The starting design is a 93-residue helical minibinder set against a bacterial VOC family protein, which it meets mainly through its second helix. All structures and binding outcomes here are computational predictions, and none has been measured experimentally.

Target sequence: MHRSRLCAIVIDVNDLDEGARFWASALGTTVSSTEPPYAWLKGGAGDLMVGVQLVPEPKTAKSRVHLDFESDDIEAEVTRLEQLGARRQQFSDHWWVMEDPFDNEFCVVARDAAEMSGTAATWEA

Starting binder sequence: SKKEKKLRKEIKKLLKKIKKLLKKIEKLKKDPNGDKEELKALILEFYQTLVKMSAVVVELLGPEIYEKFQVHHPTPKQYVEQYEKILDYIESQ

Structure prediction before any mutation:
């Protein structure tokens, strides 16, 4: 008998401080610890830790796993993320594909406010 | 070409630097009285130097050839070995 669980999401970045600051700000949290090549974000995502890992290789192919964020105002959320350093890639009917500063894809998906988790962050206009 | 010679020279310089950093890291890890903040700074500089190295290698060889040398989740020593192999490949051309 043995045990296991999924414990963390780790996002590869090419600058540890920039990557940690971007993802902490995007998630509405702070950096909880820095142990190069890793930095960890306070609060994680549910039971999962969330962190960044400094890697030397550039991103050369599209991601085969990506993060989805929901928002009740995707234009406001994408604008906020752009101010943090993200870039818009492509809009589809009800979501934006975005890239972080290191070309990692993620999506911002339209969602009614009543259907969002109580853990959703609130941002001032 | 002149540009290729300059990139090869930079790769050699960066390889020497990452080897020196790794020796310092290994020495400090073995020291029971070692400065933890110095160790973190050395490890950070090691990976930042690797970022510079990867950019120069990709510029010289292109991403397809660079990808052939990649090791999944390499240790610091494995990164050094990777770039030693890349330099051997470059010098064999």
């Amino acid at each position: 008998m043995h045990r296991s669980r999924l414990c963390a999401i780790v996002i590869d970045v090419n600058d540890l401080d920039e990557g940690a600051r971007f993802w902490a700000s995007a998630l509405g949290t702070t950096v909880s610890s820095t142990e190069p090549p890793y930095a960890w974000l306070k609060g994680g995502a549910g039971d999962l830790m969330v962190g960044v890992q400094l890697v030397p290789e550039p991103k050369t192919a599209k991601s085969r796993v990506h993060l989805d964020f929901e928002s009740d105002d995707i234009e406001a959320e994408v604008t906020r993320l752009e101010q943090l350093g993200a870039r818009r890639q492509q809009f589809s009917d009800h979501w934006w594909v975005m890239e972080d500063p290191f070309d990692n894809e993620f999506c911002v998906v339209a969602r009614d406010a009543a259907e969002m988790s109580g853990t959703a962050a609130t941002w001032e206009a | 070409s002149k540009k290729e010679k300059k990139l090869r020279k930079e790769i050699k310089k960066l390889l020497k630097k990452i080897k020196k950093l790794l020796k310092k890291i290994e020495k400090l890890k073995k020291d029971p009285n070692g400065d933890k903040e110095e160790l973190k700074a050395l490890i950070l500089e090691f990976y930042q130097t690797l970022v510079k190295m990867s950019a120069v290698v990709v510029e010289l060889l292109g991403p397809e050839i660079y990808e052939k040398f990649q090791v999944h989740h390499p240790t610091p020593k494995q990164y050094v070995e990777q770039y030693e192999k890349i330099l051997d490949y470059i010098e064999s051309q």

Along helix 2, binder Lys40 forms a salt bridge with target Glu35 and, with Ile43 and Leu44, surrounds target Pro36. Leu44 also reaches target Leu16, while Tyr47 lies against target Pro37 and Leu54. Binder Leu50, Val51, Ser54 and Tyr79 gather around target Pro56, and binder Val58 and Tyr66 meet target Pro58 and Glu57, respectively. Each round alters the binder and is compared with the baseline, the best design up to that point.

Round 1 makes the substitution P74G, which scores above the starting design and becomes the baseline. Neither residue holds a steady target contact from this loop position, but neighbouring binder His73 gains a hydrogen bond to target Asp12. Glycine may free the loop to settle more comfortably.

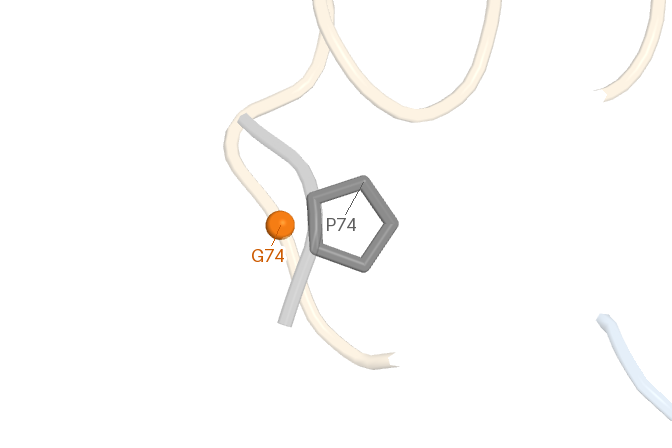
P74G, with no target residue near enough to draw; close-ups show old side chains in gray, new ones in orange and target residues in blue. In every panel, a dashed line is a polar contact in that particular model; the text goes by what most predictions agree on, which may be fewer bonds.

In round 2, Y47L scores far below the baseline. The tyrosine in helix 2 spans target Pro37 and Leu54, and with leucine the complex is no longer predicted with confidence. Aromatic rings stack well against proline, so hydrophobicity alone is probably insufficient here.

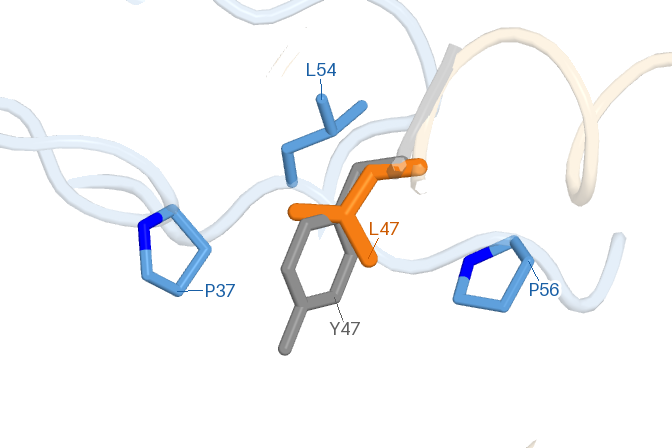
Y47L beside target Pro37, Leu54 and Pro56.

Round 3 tries H73G and scores level with the baseline, so His73 stays. Glycine gives up the loop's hydrogen bond to target Asp12 at no evident cost, suggesting that this bond is not the main source of the gain in round 1.

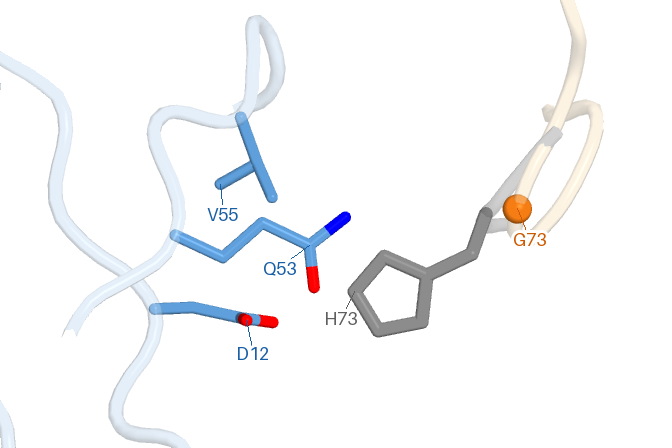
H73G near target Asp12, Gln53 and Val55.

The predicted effect of V51F, in round 4, is strongly negative. Phenylalanine keeps the valine's contacts with target Asn14 and Pro56 and adds Pro58, while binder Tyr47 picks up target Val55. Extra contacts do not help, perhaps because the bulky ring disturbs the seating of helix 2.

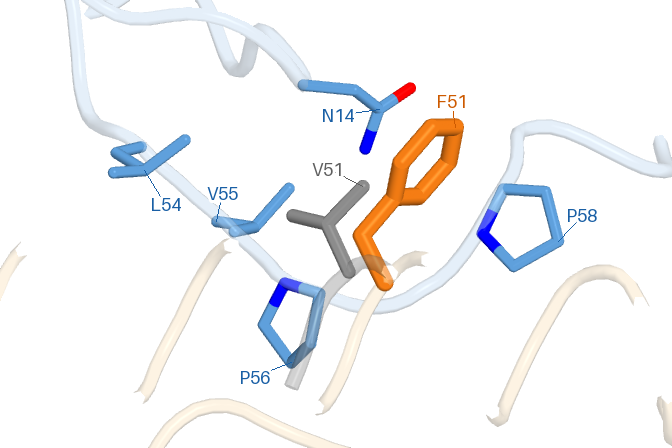
V51F among target Asn14, Leu54, Val55, Pro56 and Pro58.

Round 5 combines L44I, L50K and Y79N and scores far below the baseline. No reliable binding mode emerges. Isoleucine reshapes the side chain facing target Leu16 and Pro36, while lysine and asparagine put polar groups where leucine and tyrosine covered target Pro56. Any of these could be responsible.

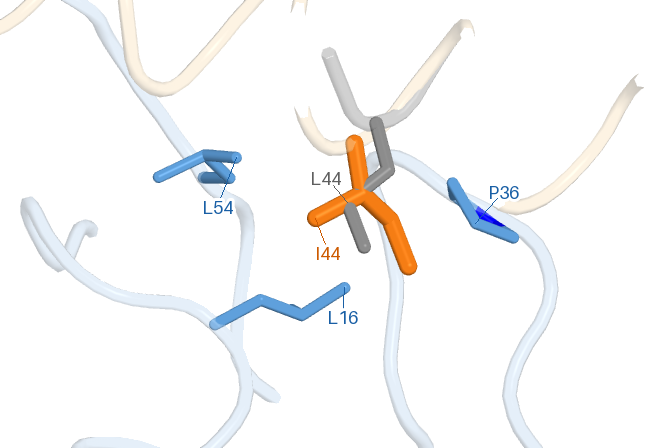
L44I beside target Leu16, Pro36 and Leu54.

For L44R, Y47R and H73T in round 6, the predicted effect is strongly negative. The binder's placement becomes uncertain. Since His73 proved dispensable, the likelier cause is the arginines, which bring charge to the nonpolar patch of target Leu16, Pro36, Pro37 and Leu54.

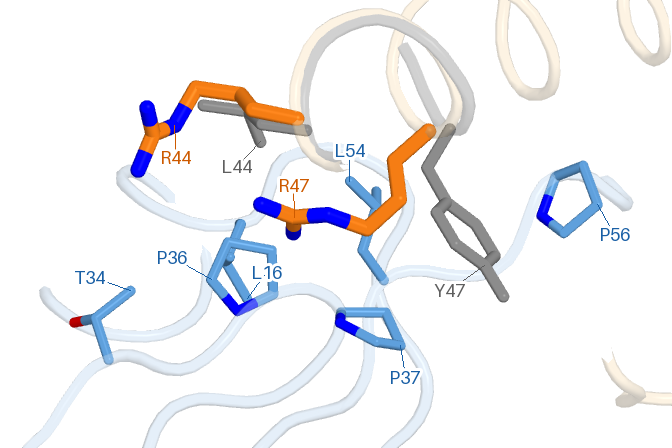
Y47R and L44R, laid onto the earlier design's pose, near target Leu16, Pro36, Pro37 and Leu54.

Round 7 pairs P63I with Q70R, scores above the baseline and replaces it. In helix 3, isoleucine rests against target Thr60 as proline did. In the following loop, Gln70 had no lasting target contact, whereas arginine lies along target Glu57 and forms a salt bridge with it. Binder Tyr66 loses a contact with target Pro58. The charge pairing is a plausible benefit, but neither substitution is tested alone.

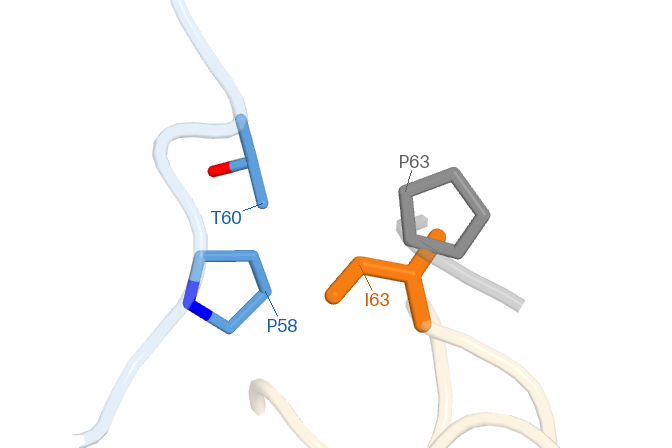
P63I beside target Pro58 and Thr60.

With E91D in round 8, the predicted effect is neutral, and the baseline stands. The substitution shortens an acidic side chain in helix 4 that has no steady target contact before or after.

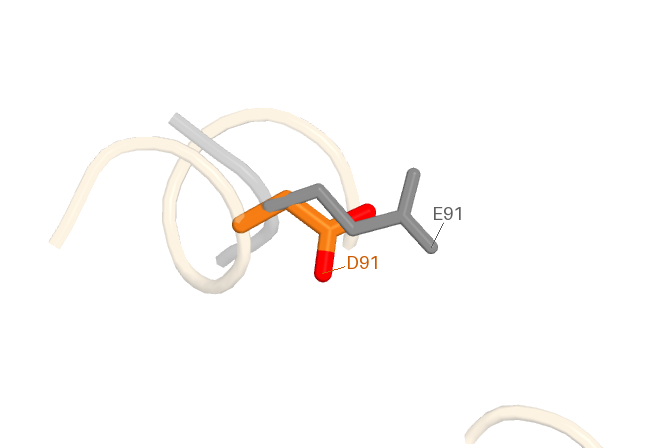
E91D, with no target residue close enough to be drawn.

Round 9, L44E with Y66N, scores far below the baseline. The prediction yields no dependable arrangement of the two chains. Glutamate places a charge where leucine met target Leu16 and Pro36, and asparagine removes the ring that lay against target Glu57. Either or both may undermine the interface.

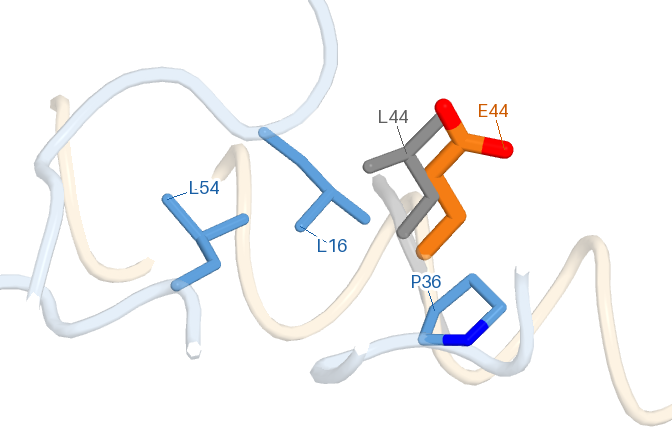
L44E near target Leu16, Pro36 and Leu54.

In round 10, E67Y and R70E together have a negative predicted effect. Binder Glu67 hydrogen-bonds to target Thr60, which tyrosine only grazes. At position 70, the salt bridge to target Glu57 gives way to neighbouring negative charges that presumably repel. New contacts elsewhere, including binder Ile63 with target Pro58, do not compensate.

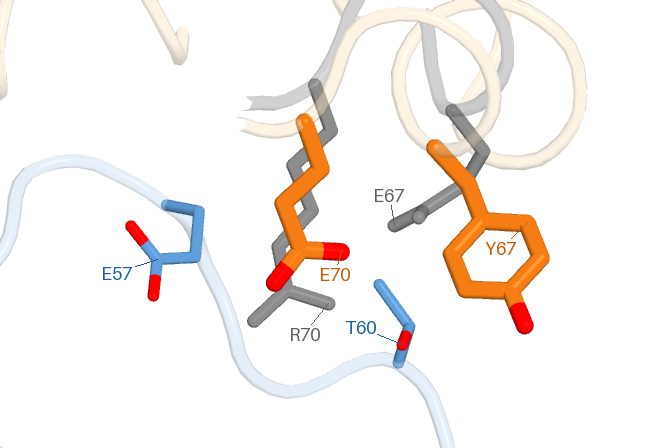
E67Y and R70E beside target Glu57 and Thr60.

Round 11 introduces Q48E, which scores about the same as the baseline and is not kept. Both side chains merely brush target Leu54 from helix 2, which may explain why the added charge is tolerated.

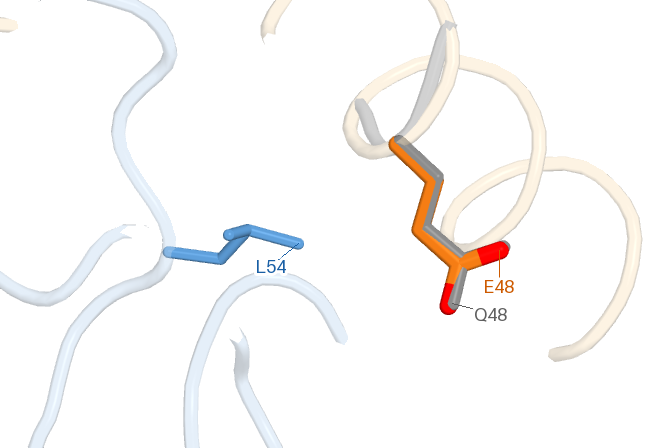
Q48E next to target Leu54.

K40E and E67R, in round 12, score far below the baseline. Glutamate at position 40 still touches target Pro36 but faces target Glu35 with a like charge instead of a salt bridge. Arginine at position 67 contacts target Thr60 without the former hydrogen bond, and binder Arg70 loses its salt bridge to target Glu57. Poorer electrostatics at both ends of the interface is a reasonable explanation.

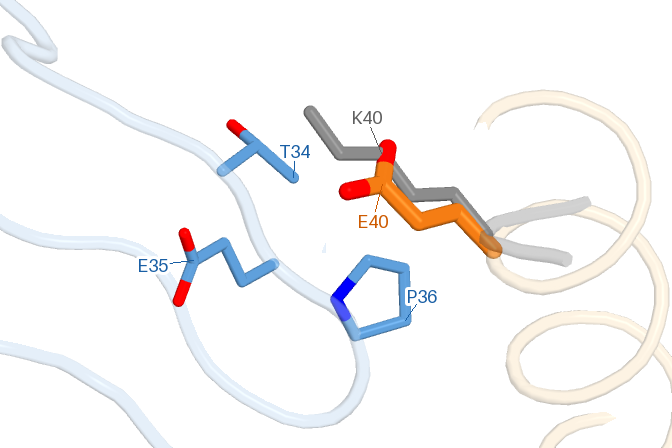
K40E beside target Thr34, Glu35 and Pro36.

Round 13 brings together L50G, Y83F and E91D; the predicted effect is positive, and all three enter the baseline. Glycine leaves little of the leucine's contact with target Pro56, and the helix 4 positions 83 and 91 have no steady target contact. Binder Tyr47 now reaches target Pro56, Tyr66 regains target Pro58 and Glu67 nestles against target Thr60, although Arg70 loses its salt bridge. Removing bulk may let the helices seat differently. E91D was neutral alone, which points to L50G or Y83F without separating them.

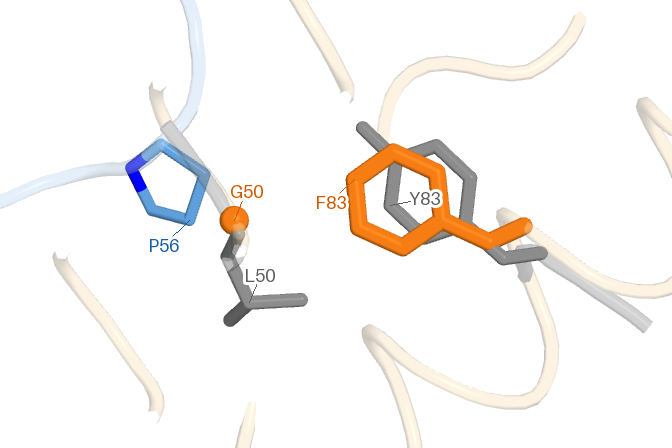
L50G and Y83F, shown with target Pro56.

In round 14, V51P scores far below the baseline. Proline retains the contacts with target Asn14 and Pro56, and binder Gln48 gains hydrogen bonds to the backbone of target Asn14 and Leu16. However, the contacts that Tyr47, Tyr66 and Glu67 acquired in round 13 disappear. Proline lacks a backbone amide hydrogen and probably distorts helix 2.

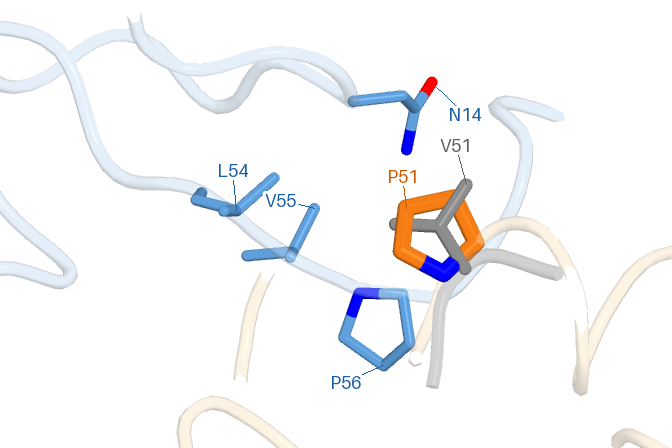
V51P among target Asn14, Leu54, Val55 and Pro56.

The predicted effect of K40R with I43L, in round 15, is negative. Both new helix 2 side chains still meet target Pro36, but arginine does not reproduce the lysine's salt bridge to target Glu35. Geometry may matter as well as charge, though the reshaping at position 43 could also contribute.

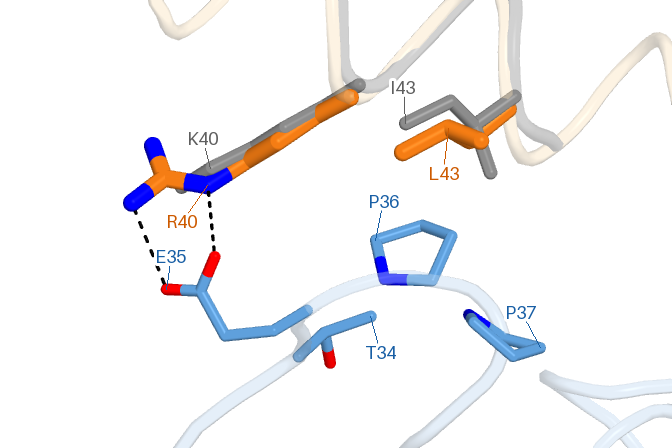
K40R and I43L near target Thr34, Glu35, Pro36 and Pro37.

Round 16 applies L44K, Q48M and S54D to helix 2 and scores far below the baseline. The binder cannot be placed with confidence. Lysine brings charge to target Leu16 and Pro36, and aspartate cannot ordinarily donate the serine's hydrogen bond to the backbone of target Pro56. Both look likelier causes than methionine at the marginal position 48.

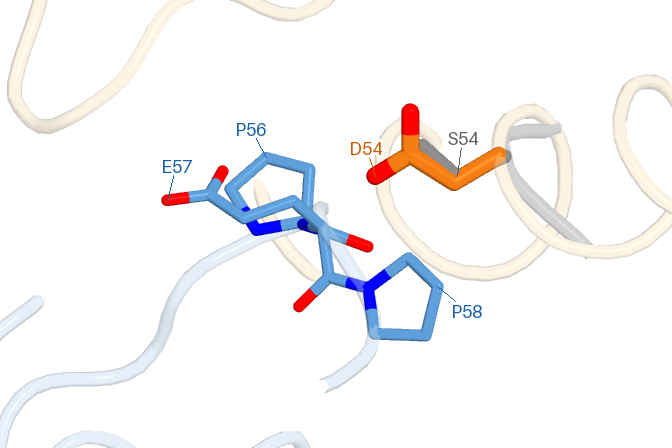
S54D, laid onto the earlier design's pose, near target Pro56, Glu57 and Pro58.

In round 17, S54M with E67K scores below the baseline. Methionine lies against target Pro56 and Glu57 but forfeits the backbone hydrogen bond, and lysine touches target Thr60 without bonding to it. Binder Arg70 also loses contact with target Glu57. Simple surface contact seems a poor replacement for these polar interactions.

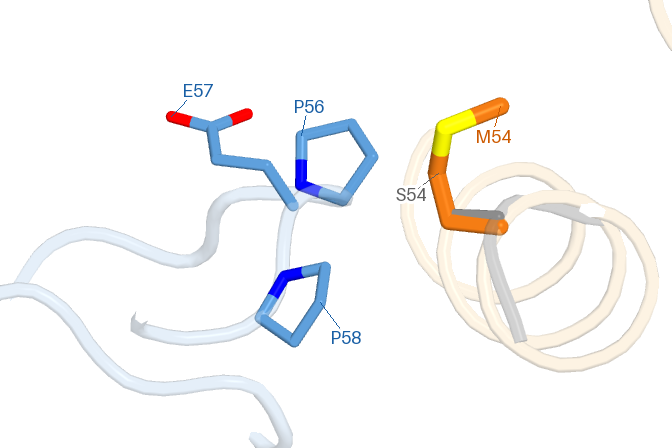
S54M beside target Pro56, Glu57 and Pro58.

Round 18 combines I43M, L44M and R70D, with a strongly negative predicted effect. The methionines preserve the contacts with target Pro36 and, for position 44, Leu16, but binder Val51 shifts from target Asn14 and Pro56 to Leu54, and Tyr47 leaves Pro56. Aspartate loses the arginine's contact with target Glu57 and its hydrogen bond to target Thr60. Both the shift along helix 2 and the lost loop contacts may count.

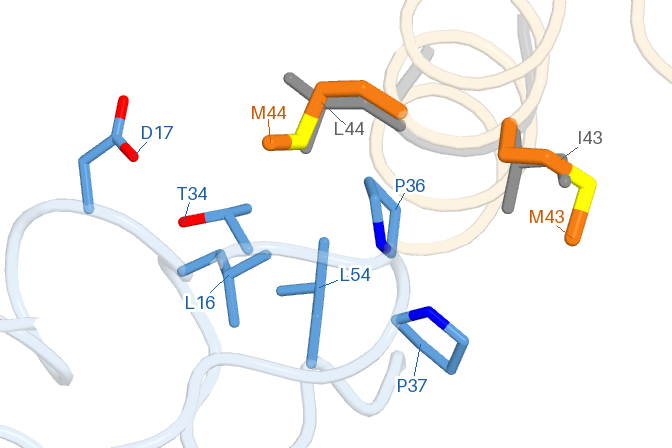
L44M and I43M near target Leu16, Thr34, Pro36, Pro37 and Leu54.

The best design overall is that of round 13, carrying L50G, P63I, Q70R, P74G, Y83F and E91D. It scores far above the starting design, and its interface is predicted with confidence.

Final binder sequence: SKKEKKLRKEIKKLLKKIKKLLKKIEKLKKDPNGDKEELKALILEFYQTGVKMSAVVVELLGIEIYEKFRVHHGTPKQYVEQFEKILDYIDSQ

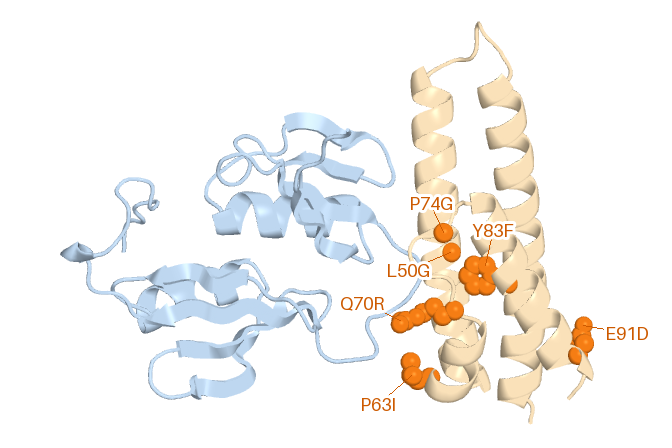
The final complex, with the target in pale blue, the binder in pale orange and side chains that differ from the start as orange spheres.

For this target, the predictions favor an unbroken helix 2 that covers target Leu16, Pro36, Pro37, Leu54 and Pro56. The clearest preferences, from single substitutions, are for tyrosine over leucine at binder position 47, valine over phenylalanine or proline at 51, and glycine over proline at 74. Aliphatic Ile43 and Leu44 complete the nonpolar face; every variant replacing Leu44 scores far lower, though always with other substitutions present.

Around this core, combined substitutions suggest keeping binder Lys40 for target Glu35, the small hydrogen-bond donor Ser54 for the backbone of target Pro56, Glu67 for target Thr60, and Arg70 near target Glu57 and Thr60. The rings of binder Tyr66 and Tyr79 border the target's Pro56 to Pro58 stretch, and Ile63 meets target Thr60. Binder positions 48, 73 and 91 tolerate the single changes tried, and position 50 accommodates glycine. The predictions disfavor charge on the nonpolar face, acidic side chains facing target Glu35 or Glu57, and added bulk or a helix-breaking residue at position 51.